Design review: a minibinder for a Chloroflexota F420-dependent oxidoreductase

The target is a TIGR03618 family F420-dependent PPOX class oxidoreductase from Chloroflexota.

Target sequence: MTQPRPATPPDSALSLLNGRHVATLATQRADGSIHLAAIWFLYDGGILYFPTNSSSQKARNVARTPTASAMIDTRVPGQEQGVSVSGHATIVDGPQGRALVAQTQRRYLTTKALNESNVGATYAEFDDVVIALTPERWTTWDIARMNQSTFGGILGVESGYLYPYD

Starting binder sequence: GRPLDISDEADREALAEAMENPSPEAMRTIQKGHKALLAAVKAGNEEETRTAIRILLKNPELADFMLSEMFPADEKKALIELGRQ

Predicted starting complex, target first:
Amino acid sequence: MTQPRPATPPDSALSLLNGRHVATLATQRADGSIHLAAIWFLYDGGILYFPTNSSSQKARNVARTPTASAMIDTRVPGQEQGVSVSGHATIVDGPQGRALVAQTQRRYLTTKALNESNVGATYAEFDDVVIALTPERWTTWDIARMNQSTFGGILGVESGYLYPYD
Amino acid sequence: GRPLDISDEADREALAEAMENPSPEAMRTIQKGHKALLAAVKAGNEEETRTAIRILLKNPELADFMLSEMFPADEKKALIELGRQ
């Protein structure tokens, strides 16, 4: 085997990876500091894909330092679940990159949006590449499970035990 | 498509028109203009940097969004201030 295989996620992460969430992507700047950004993503074939403008800080960061981390989570009080992943990152461009951009956009933009002449055409004109993150390490957390097992599921907003999030 | 040349008057006029009248077809020119700014900054070309950012600021909200993708906040602020001189 001349190529590393992506690390398999814990089964508990699959609903987050396959769900329509906004991810947080971490990339490393030239000075060693971390850049964070909210970003749409696609999980497919064991790889996480993050379309971004070819001139963006995050694209340039990955091109220089081929590593990234990402987090996907839910933010319902008492029911929070999350996954963090780190690994090797590359830039995908050309026809494959454009196909991944379009596939990712279809997860978040409706057919109505894509059919609007200014919306769909504008997204099609973005000069995007794709950051492809090959997982090496996974971490998960599950407040919903802890809530159920420790508090019988009572820890929440409707019960009056938690303030709502904004 | 060929890169936008900030030193070329026709290219500057096309970029200004695209920034003032954004449309899906103008997006290619707008993105080329931002790439030209990035290249000028990387090259330390002060004259082209100033010229590019002044044109991009014809649409301040669009420029702010795109510059935020390209530069850290302190560098973006400096570029915007340069363009407003």
């Amino acid at each position: 085997m001349t190529q590393p295989r992506p690390a398999t996620p814990p089964d508990s992460a699959l609903s987050l990876l396959n769900g329509r969430h906004v991810a947080t992507l971490a990339t490393q700047r030239a000075d060693g500091s971390i850049h964070l950004a909210a970003i749409w993503f696609l999980y497919d074939g064991g790889i996480l894909y993050f379309p971004t403008n070819s001139s963006s800080q995050k694209a340039r960061n990955v091109a220089r330092t081929p590593t990234a981390s990402a987090m996907i989570d839910t933010r319902v009080p008492g029911q929070e679940q999350g996954v963090s992943v780190s690994g090797h990152a590359t830039i995908v461009d050309g026809p494959q990159g454009r196909a991944l951009v379009a596939q990712t956009q279809r997860r978040y933009l409706t057919t109505k949006a894509l059919n609007e002449s200014n919306v769909g055409a504008t997204y099609a004109e973005f000069d995007d590449v794709v950051i492809a993150l090959t997982p090496e390490r996974w971490t998960t957390w599950d407040i919903a499970r802890m809530n159920q097992s420790t508090f019988g599921g009572i820890l929440g907003v409707e019960s009056g035990y938690l303030y709502p999030y904004d | 498509g060929r890169p936008l040349d900030i030193s070329d008057e026709a290219d500057r006029e096309a970029l200004a028109e695209a920034m003032e009248n954004p449309s899906p077809e103008a997006m290619r020119t707008i993105q080329k203009g931002h790439k030209a700014l990035l290249a000028a900054v990387k090259a330390g070309n002060e004259e082209e940097t100033r010229t590019a950012i002044r044109i991009l600021l014809k649409n301040p909200e669009l420029a702010d969004f795109m510059l935020s993708e390209m530069f850290p906040a302190d560098e973006k602020k400096a570029l915007i201030e340069l363009g407003r001189q």

All structures and binding outcomes here are computed predictions, not measurements.

Round 1 changes binder lysine 35 to glutamine in helix 2 and phenylalanine 71 to alanine in the loop after helix 4. The pair yields a far looser predicted binder than the start. The variant cannot be placed reliably on the target. Glutamine lacks the charge for Lys35's salt bridge to target Asp127, but either edit could be responsible. The starting sequence remains the working design.

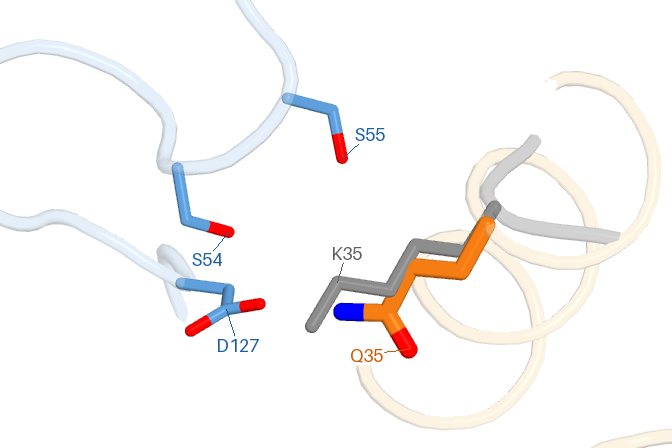
Lysine 35 to glutamine, overlaid on the earlier pose near target Ser54, Ser55 and Asp127, with the old side chain gray, the new one orange and target residues blue. Dashes in these pictures mark polar contacts in a single prediction; only those that persist from model to model count as bonds in the text.

Round 2 changes proline 72 to aspartate in the same binder loop. The predicted effect on binding is a large improvement. Proline only rests against target Gln57, whereas aspartate hydrogen-bonds to it and forms a salt bridge with target Arg29. A carboxylate appears to suit this polar, positively charged patch, which proline's ring cannot engage in the same way. Asp72 enters the working design.

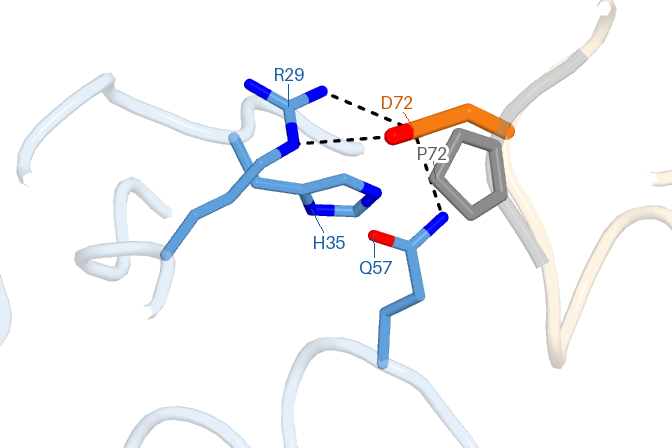
Proline 72 to aspartate, with target Arg29, His35 and Gln57.

Round 3 changes arginine 54 to lysine in binder helix 3. The computed change in binding is essentially none. Neither side chain has a lasting contact with the target, and the positive charge is conserved. Elsewhere, binder Pro24 gains packing against target Thr122 while binder Leu38 loses touch with target Ser55. The edit is not kept.

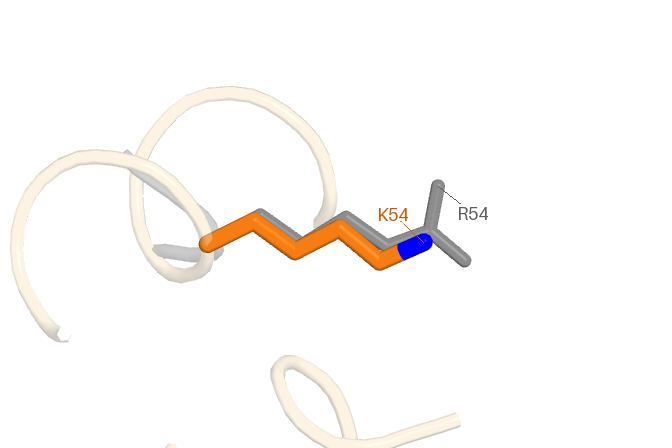
Arginine 54 to lysine, with no target residue near enough to draw.

Round 4 makes two edits in binder helix 2: proline 24 to valine and methionine 27 to asparagine. The outcome is a steep decline in predicted binding. Val24 keeps target Ala121 but loses Asn118, and Asn27 keeps target Glu125 but loses Phe126. Binder Gln31 also loses its packing on Phe126 and its hydrogen bonds to the target backbone. A short, polar asparagine is plausibly a poor partner for an aromatic ring, though its effect cannot be separated from the valine's. Both edits are dropped.

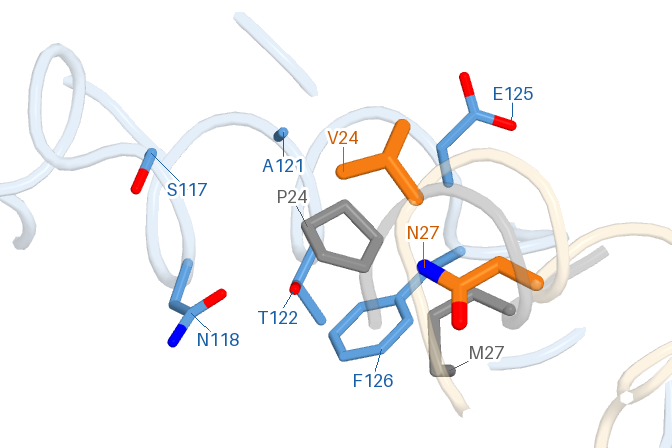
Proline 24 to valine and methionine 27 to asparagine, with target residues including Asn118, Ala121, Glu125 and Phe126.

Round 5 changes binder methionine 27 to arginine and aspartate 72 to arginine. Predicted affinity goes down sharply, and no dependable bound arrangement emerges. Arg72 would put a positive charge beside target Arg29 in place of a salt bridge, while Arg27 would bring a charged group to where methionine lies against target Phe126. Either could disrupt the interface, and the working design stands.

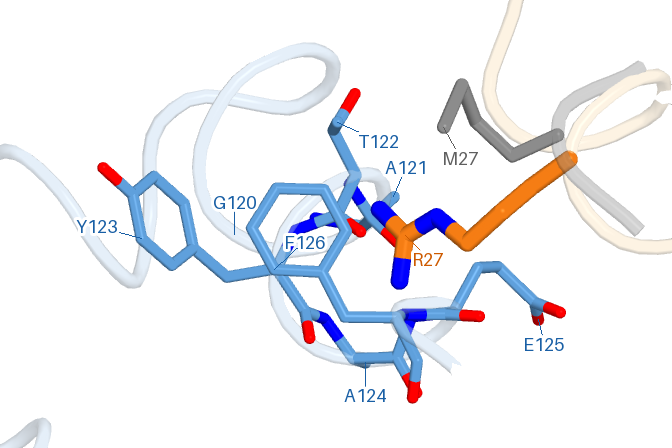
Methionine 27 to arginine, overlaid on the earlier pose beside target Gly120 through Phe126.

Round 6 changes glutamine 31 to aspartate in binder helix 2. With this edit, the modelled complex is weaker. Gln31 hydrogen-bonds to target Asn53 and to the backbone of target Glu125 and Asp127, and lies against Phe126 and Asp127. Aspartate retains the Asn53 and Asp127 contacts but loses the others, probably because it is shorter and has no amide to donate a hydrogen bond. A new hydrogen bond from binder Lys35 to target Ser54 does not make up the difference, so Gln31 stays.

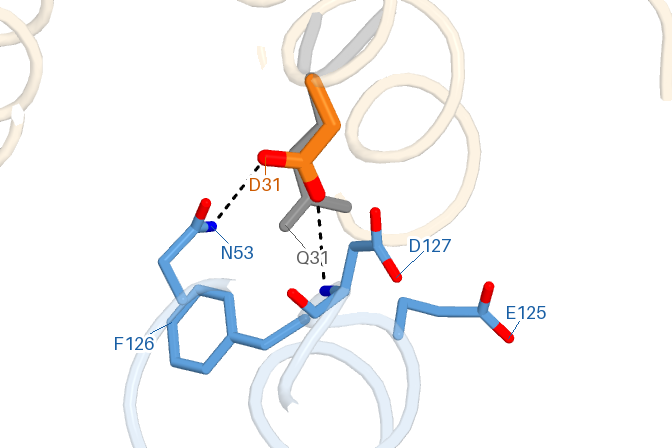
Glutamine 31 to aspartate, with target Asn53, Glu125, Phe126 and Asp127.

Round 7 changes leucine 38 to valine, farther along binder helix 2. This yields a much looser predicted binder than the working design. Leucine touches both Ser55 and Arg60 of the target, while valine reaches only Arg60. That small difference does not fully explain so large a drop, and valine's lower preference for helices may contribute. Leu38 is retained.

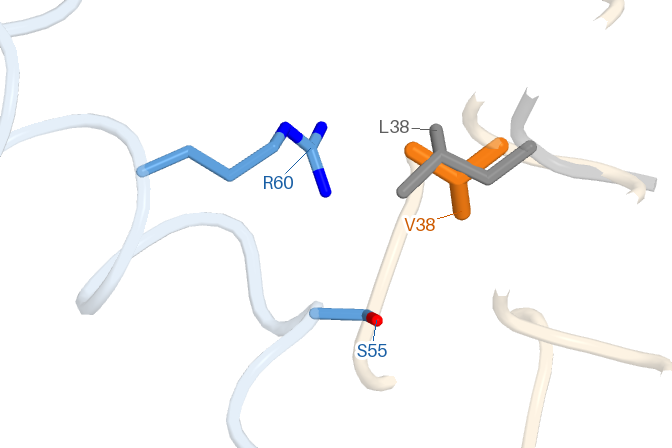
Leucine 38 to valine, with target Ser55 and Arg60.

Round 8 changes binder proline 24 to asparagine and, in helix 4, glutamate 69 to asparagine. The effect on computed binding is a large reduction. Asn24 gives up target Asn118, keeps Ala121, and adds packing on Thr122 and a hydrogen bond to the Ser117 backbone. Asn69 preserves the main-chain hydrogen bond with target Gln57 and touches Ser56, but the salt bridge to target Lys58 becomes an ordinary hydrogen bond. The lost charge or the lost rigidity of proline may outweigh the new contacts. Neither edit carries forward.

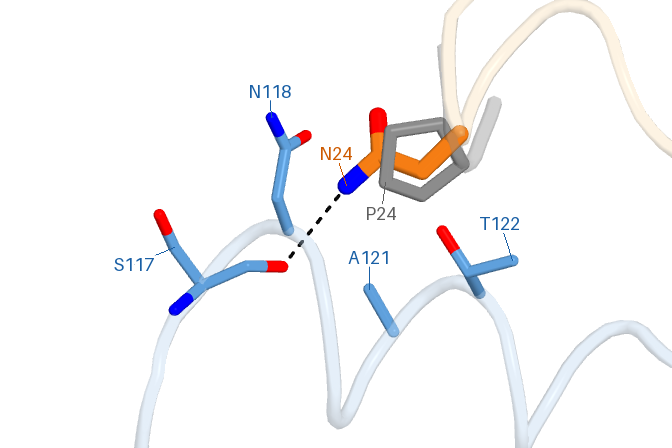
Proline 24 to asparagine, with target Ser117, Asn118, Ala121 and Thr122.

Round 9 changes binder proline 24 to isoleucine and glutamate 69 to arginine. The expected change in binding is a large decrease. The variant's placement is too uncertain to assign contacts. Arginine would presumably repel target Lys58, the glutamate's partner, although isoleucine could also disturb the fit against target Asn118 and Ala121. The working design is unchanged.

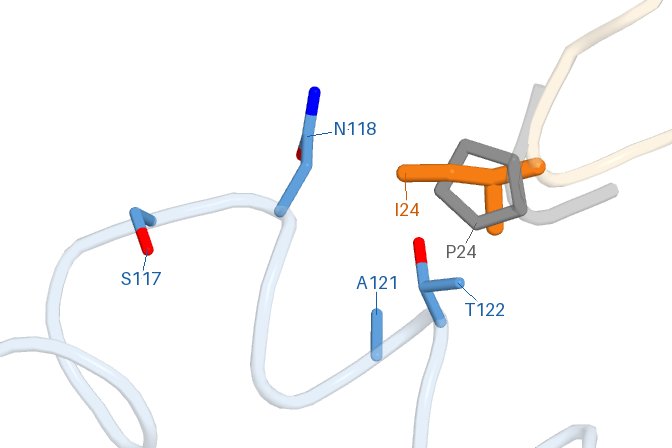
Proline 24 to isoleucine, with target Ser117, Asn118, Ala121 and Thr122.

Round 10 makes one edit in the binder loop: phenylalanine 71 to aspartate. The outcome is a severe decline in predicted binding, with no trustworthy model of the complex. Phe71 only grazes target Gln57, so its direct contacts do not explain the result. The ring may instead support the binder's own structure and position the neighboring interface residues, which would also fit the alanine variant in round 1. Phe71 stays.

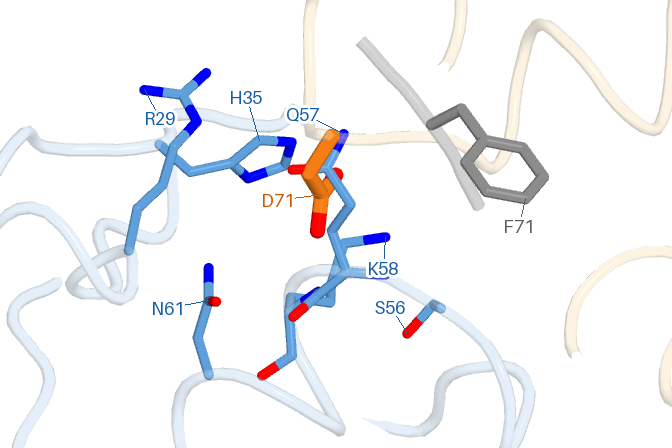
Phenylalanine 71 to aspartate, overlaid on the earlier pose near target residues including Arg29, Gln57 and Lys58.

Round 11 changes binder glutamate 69 to aspartate and, in helix 5, glutamate 81 to aspartate. Predicted affinity goes up. Asp69 keeps the salt bridge with target Lys58 and the main-chain hydrogen bond with Gln57, and now also rests against Ser56. Binder Lys35 gains a hydrogen bond to target Ser54. Position 81 has no persistent target contact before or after, so a closer fit by the shorter acid at 69 is the likelier cause, though the edits are not tested separately. Both join the working design.

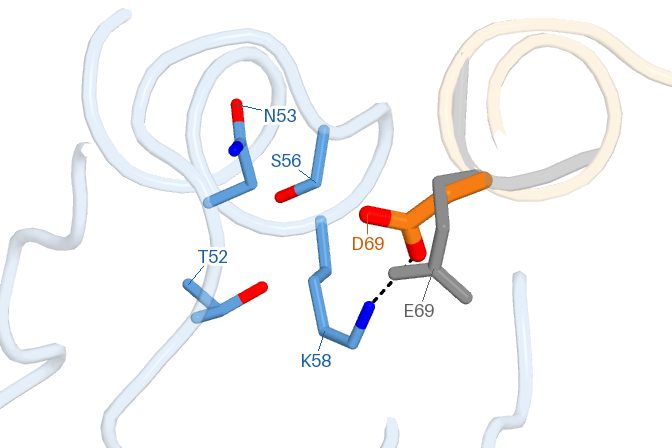
Glutamate 69 to aspartate, with target Thr52, Asn53, Ser56 and Lys58.

Round 12 changes binder methionine 27 to isoleucine. Once it is introduced, the predicted complex is weaker. The side chain leaves target Phe126 for Thr122 and Glu125, and binder Lys35 loses its hydrogen bond to target Ser54. Hydrophobic character alone seems insufficient here: methionine's long, flexible chain may reach the ring where a branched one cannot. The working design keeps Met27.

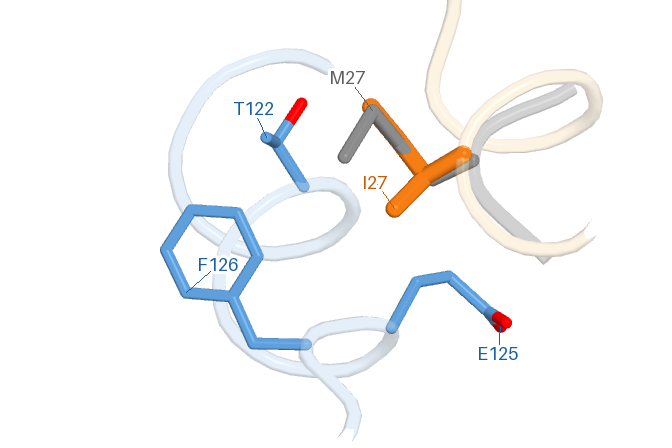
Methionine 27 to isoleucine, with target Thr122, Glu125 and Phe126.

Round 13 changes binder glutamine 31 to tyrosine and aspartate 72 to glutamine. Together they yield a binder predicted to be far looser. Tyr31 lies against target Asn53, Phe126 and Asp127 without any of glutamine's hydrogen bonds. Gln72 merely touches target Arg29, losing the salt bridge and the hydrogen bond to Gln57. Binder Met27 also comes off Phe126, while the backbone of binder Phe71 gains a hydrogen bond to Gln57. Trading specific polar bonds for simple packing probably hurts at one or both sites. Neither edit is kept.

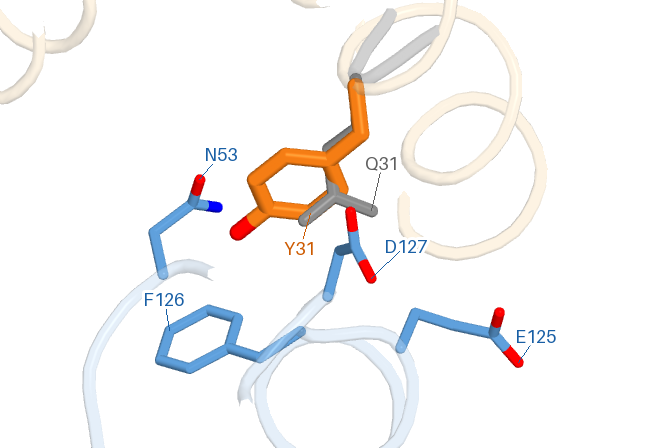
Glutamine 31 to tyrosine, with target Asn53, Glu125, Phe126 and Asp127.

Round 14 changes glutamate 20 to alanine in binder helix 1. Judged against the working design, the predicted effect is about neutral. Neither residue holds a steady contact with the target, which suggests that this charge matters little to the interface. Glu20 remains.

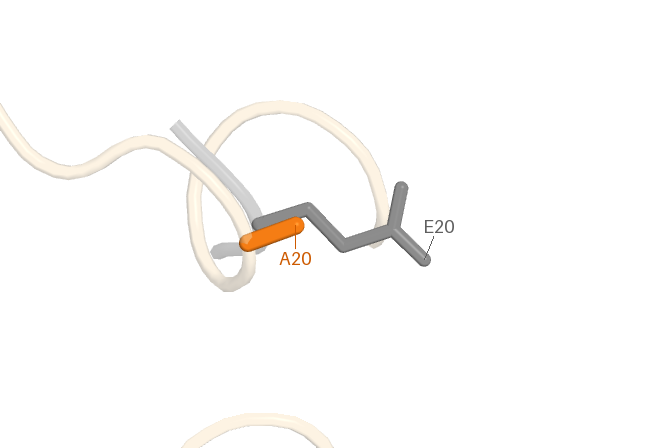
Glutamate 20 to alanine, with no target residue near enough to draw.

Round 15 changes threonine 29 to valine in binder helix 2 and methionine 66 to tyrosine in helix 4. The modelled change in binding is negligible. Position 29 stays out of regular contact, while Tyr66, unlike the methionine, brushes target Asn53 and Phe126. Binder Met27 gains packing on target Thr122, and binder Gln31 loses its hydrogen bond to Asn53. These shifts may cancel or may simply be minor. The edits are not adopted.

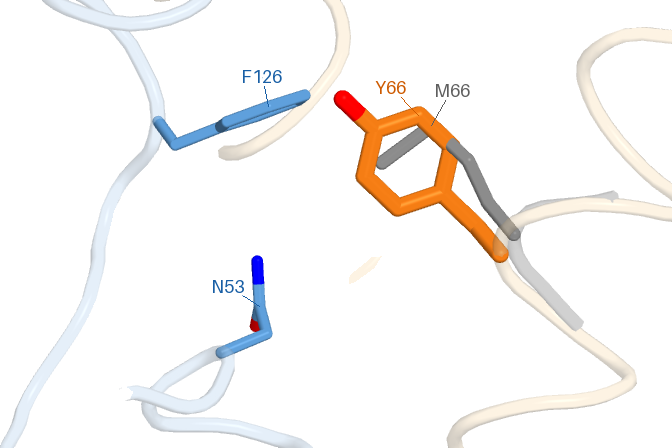
Methionine 66 to tyrosine, with target Asn53 and Phe126.

Round 16 makes two binder edits: leucine 38 to glutamine and aspartate 72 to leucine. The outcome is a large decline in predicted binding, and the variant finds no reliable position on the target. Leucine cannot reproduce aspartate's bonds to target Arg29 and Gln57, and polar glutamine may be a poor substitute against target Ser55 and Arg60. Their separate contributions are unknown, and both are discarded.

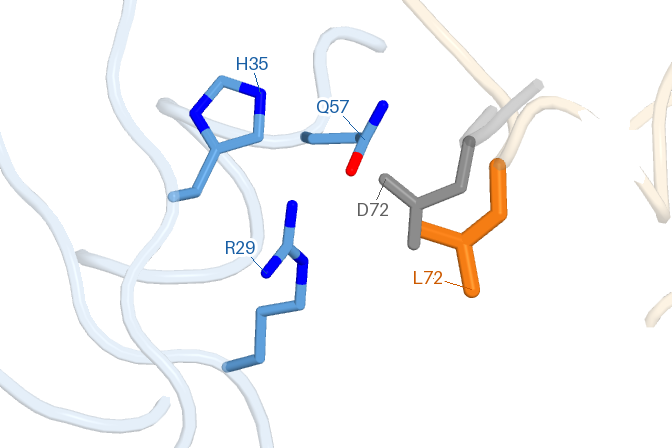
Aspartate 72 to leucine, overlaid on the earlier pose near target Arg29, His35 and Gln57.

The best design overall is the working design from round 11, carrying proline 72 to aspartate, glutamate 69 to aspartate and glutamate 81 to aspartate. Its predicted binding is far better than the start's, and its interface is modelled with confidence.

Final binder sequence: GRPLDISDEADREALAEAMENPSPEAMRTIQKGHKALLAAVKAGNEEETRTAIRILLKNPELADFMLSDMFDADEKKALIDLGRQ

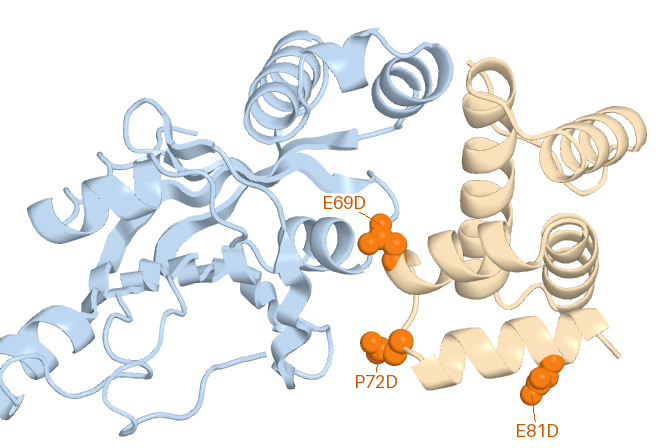
The whole final complex, with the target pale blue, the binder pale orange and side chains that differ from the start as orange spheres.

The predictions favor a binder that meets this target's basic residues with short acids. The clearest case is binder Asp72, which pairs with target Arg29 and Gln57 and improves predicted binding on its own. Binder Asp69 against target Lys58 is also favored, though only tested alongside another edit. Every variant that removes either charge fares far worse, but each also carries a second edit.

Along binder helix 2, the predictions favor side chains with reach: flexible Met27 against target Phe126, the Gln31 amide against the backbone of target Glu125 and Asp127, and Leu38 across target Ser55 and Arg60. The shorter or beta-branched replacements tried at these sites all lower predicted binding. Binder Arg28 and Lys35 form salt bridges with target Glu125 and Asp127, and binder Pro24 and Met70 add packing, but none of these is tested alone. The predictions also argue against replacing binder Phe71 with a small or charged residue, however little it touches the target, and show no gain from the edits tried at binder positions 20, 29, 54 and 66.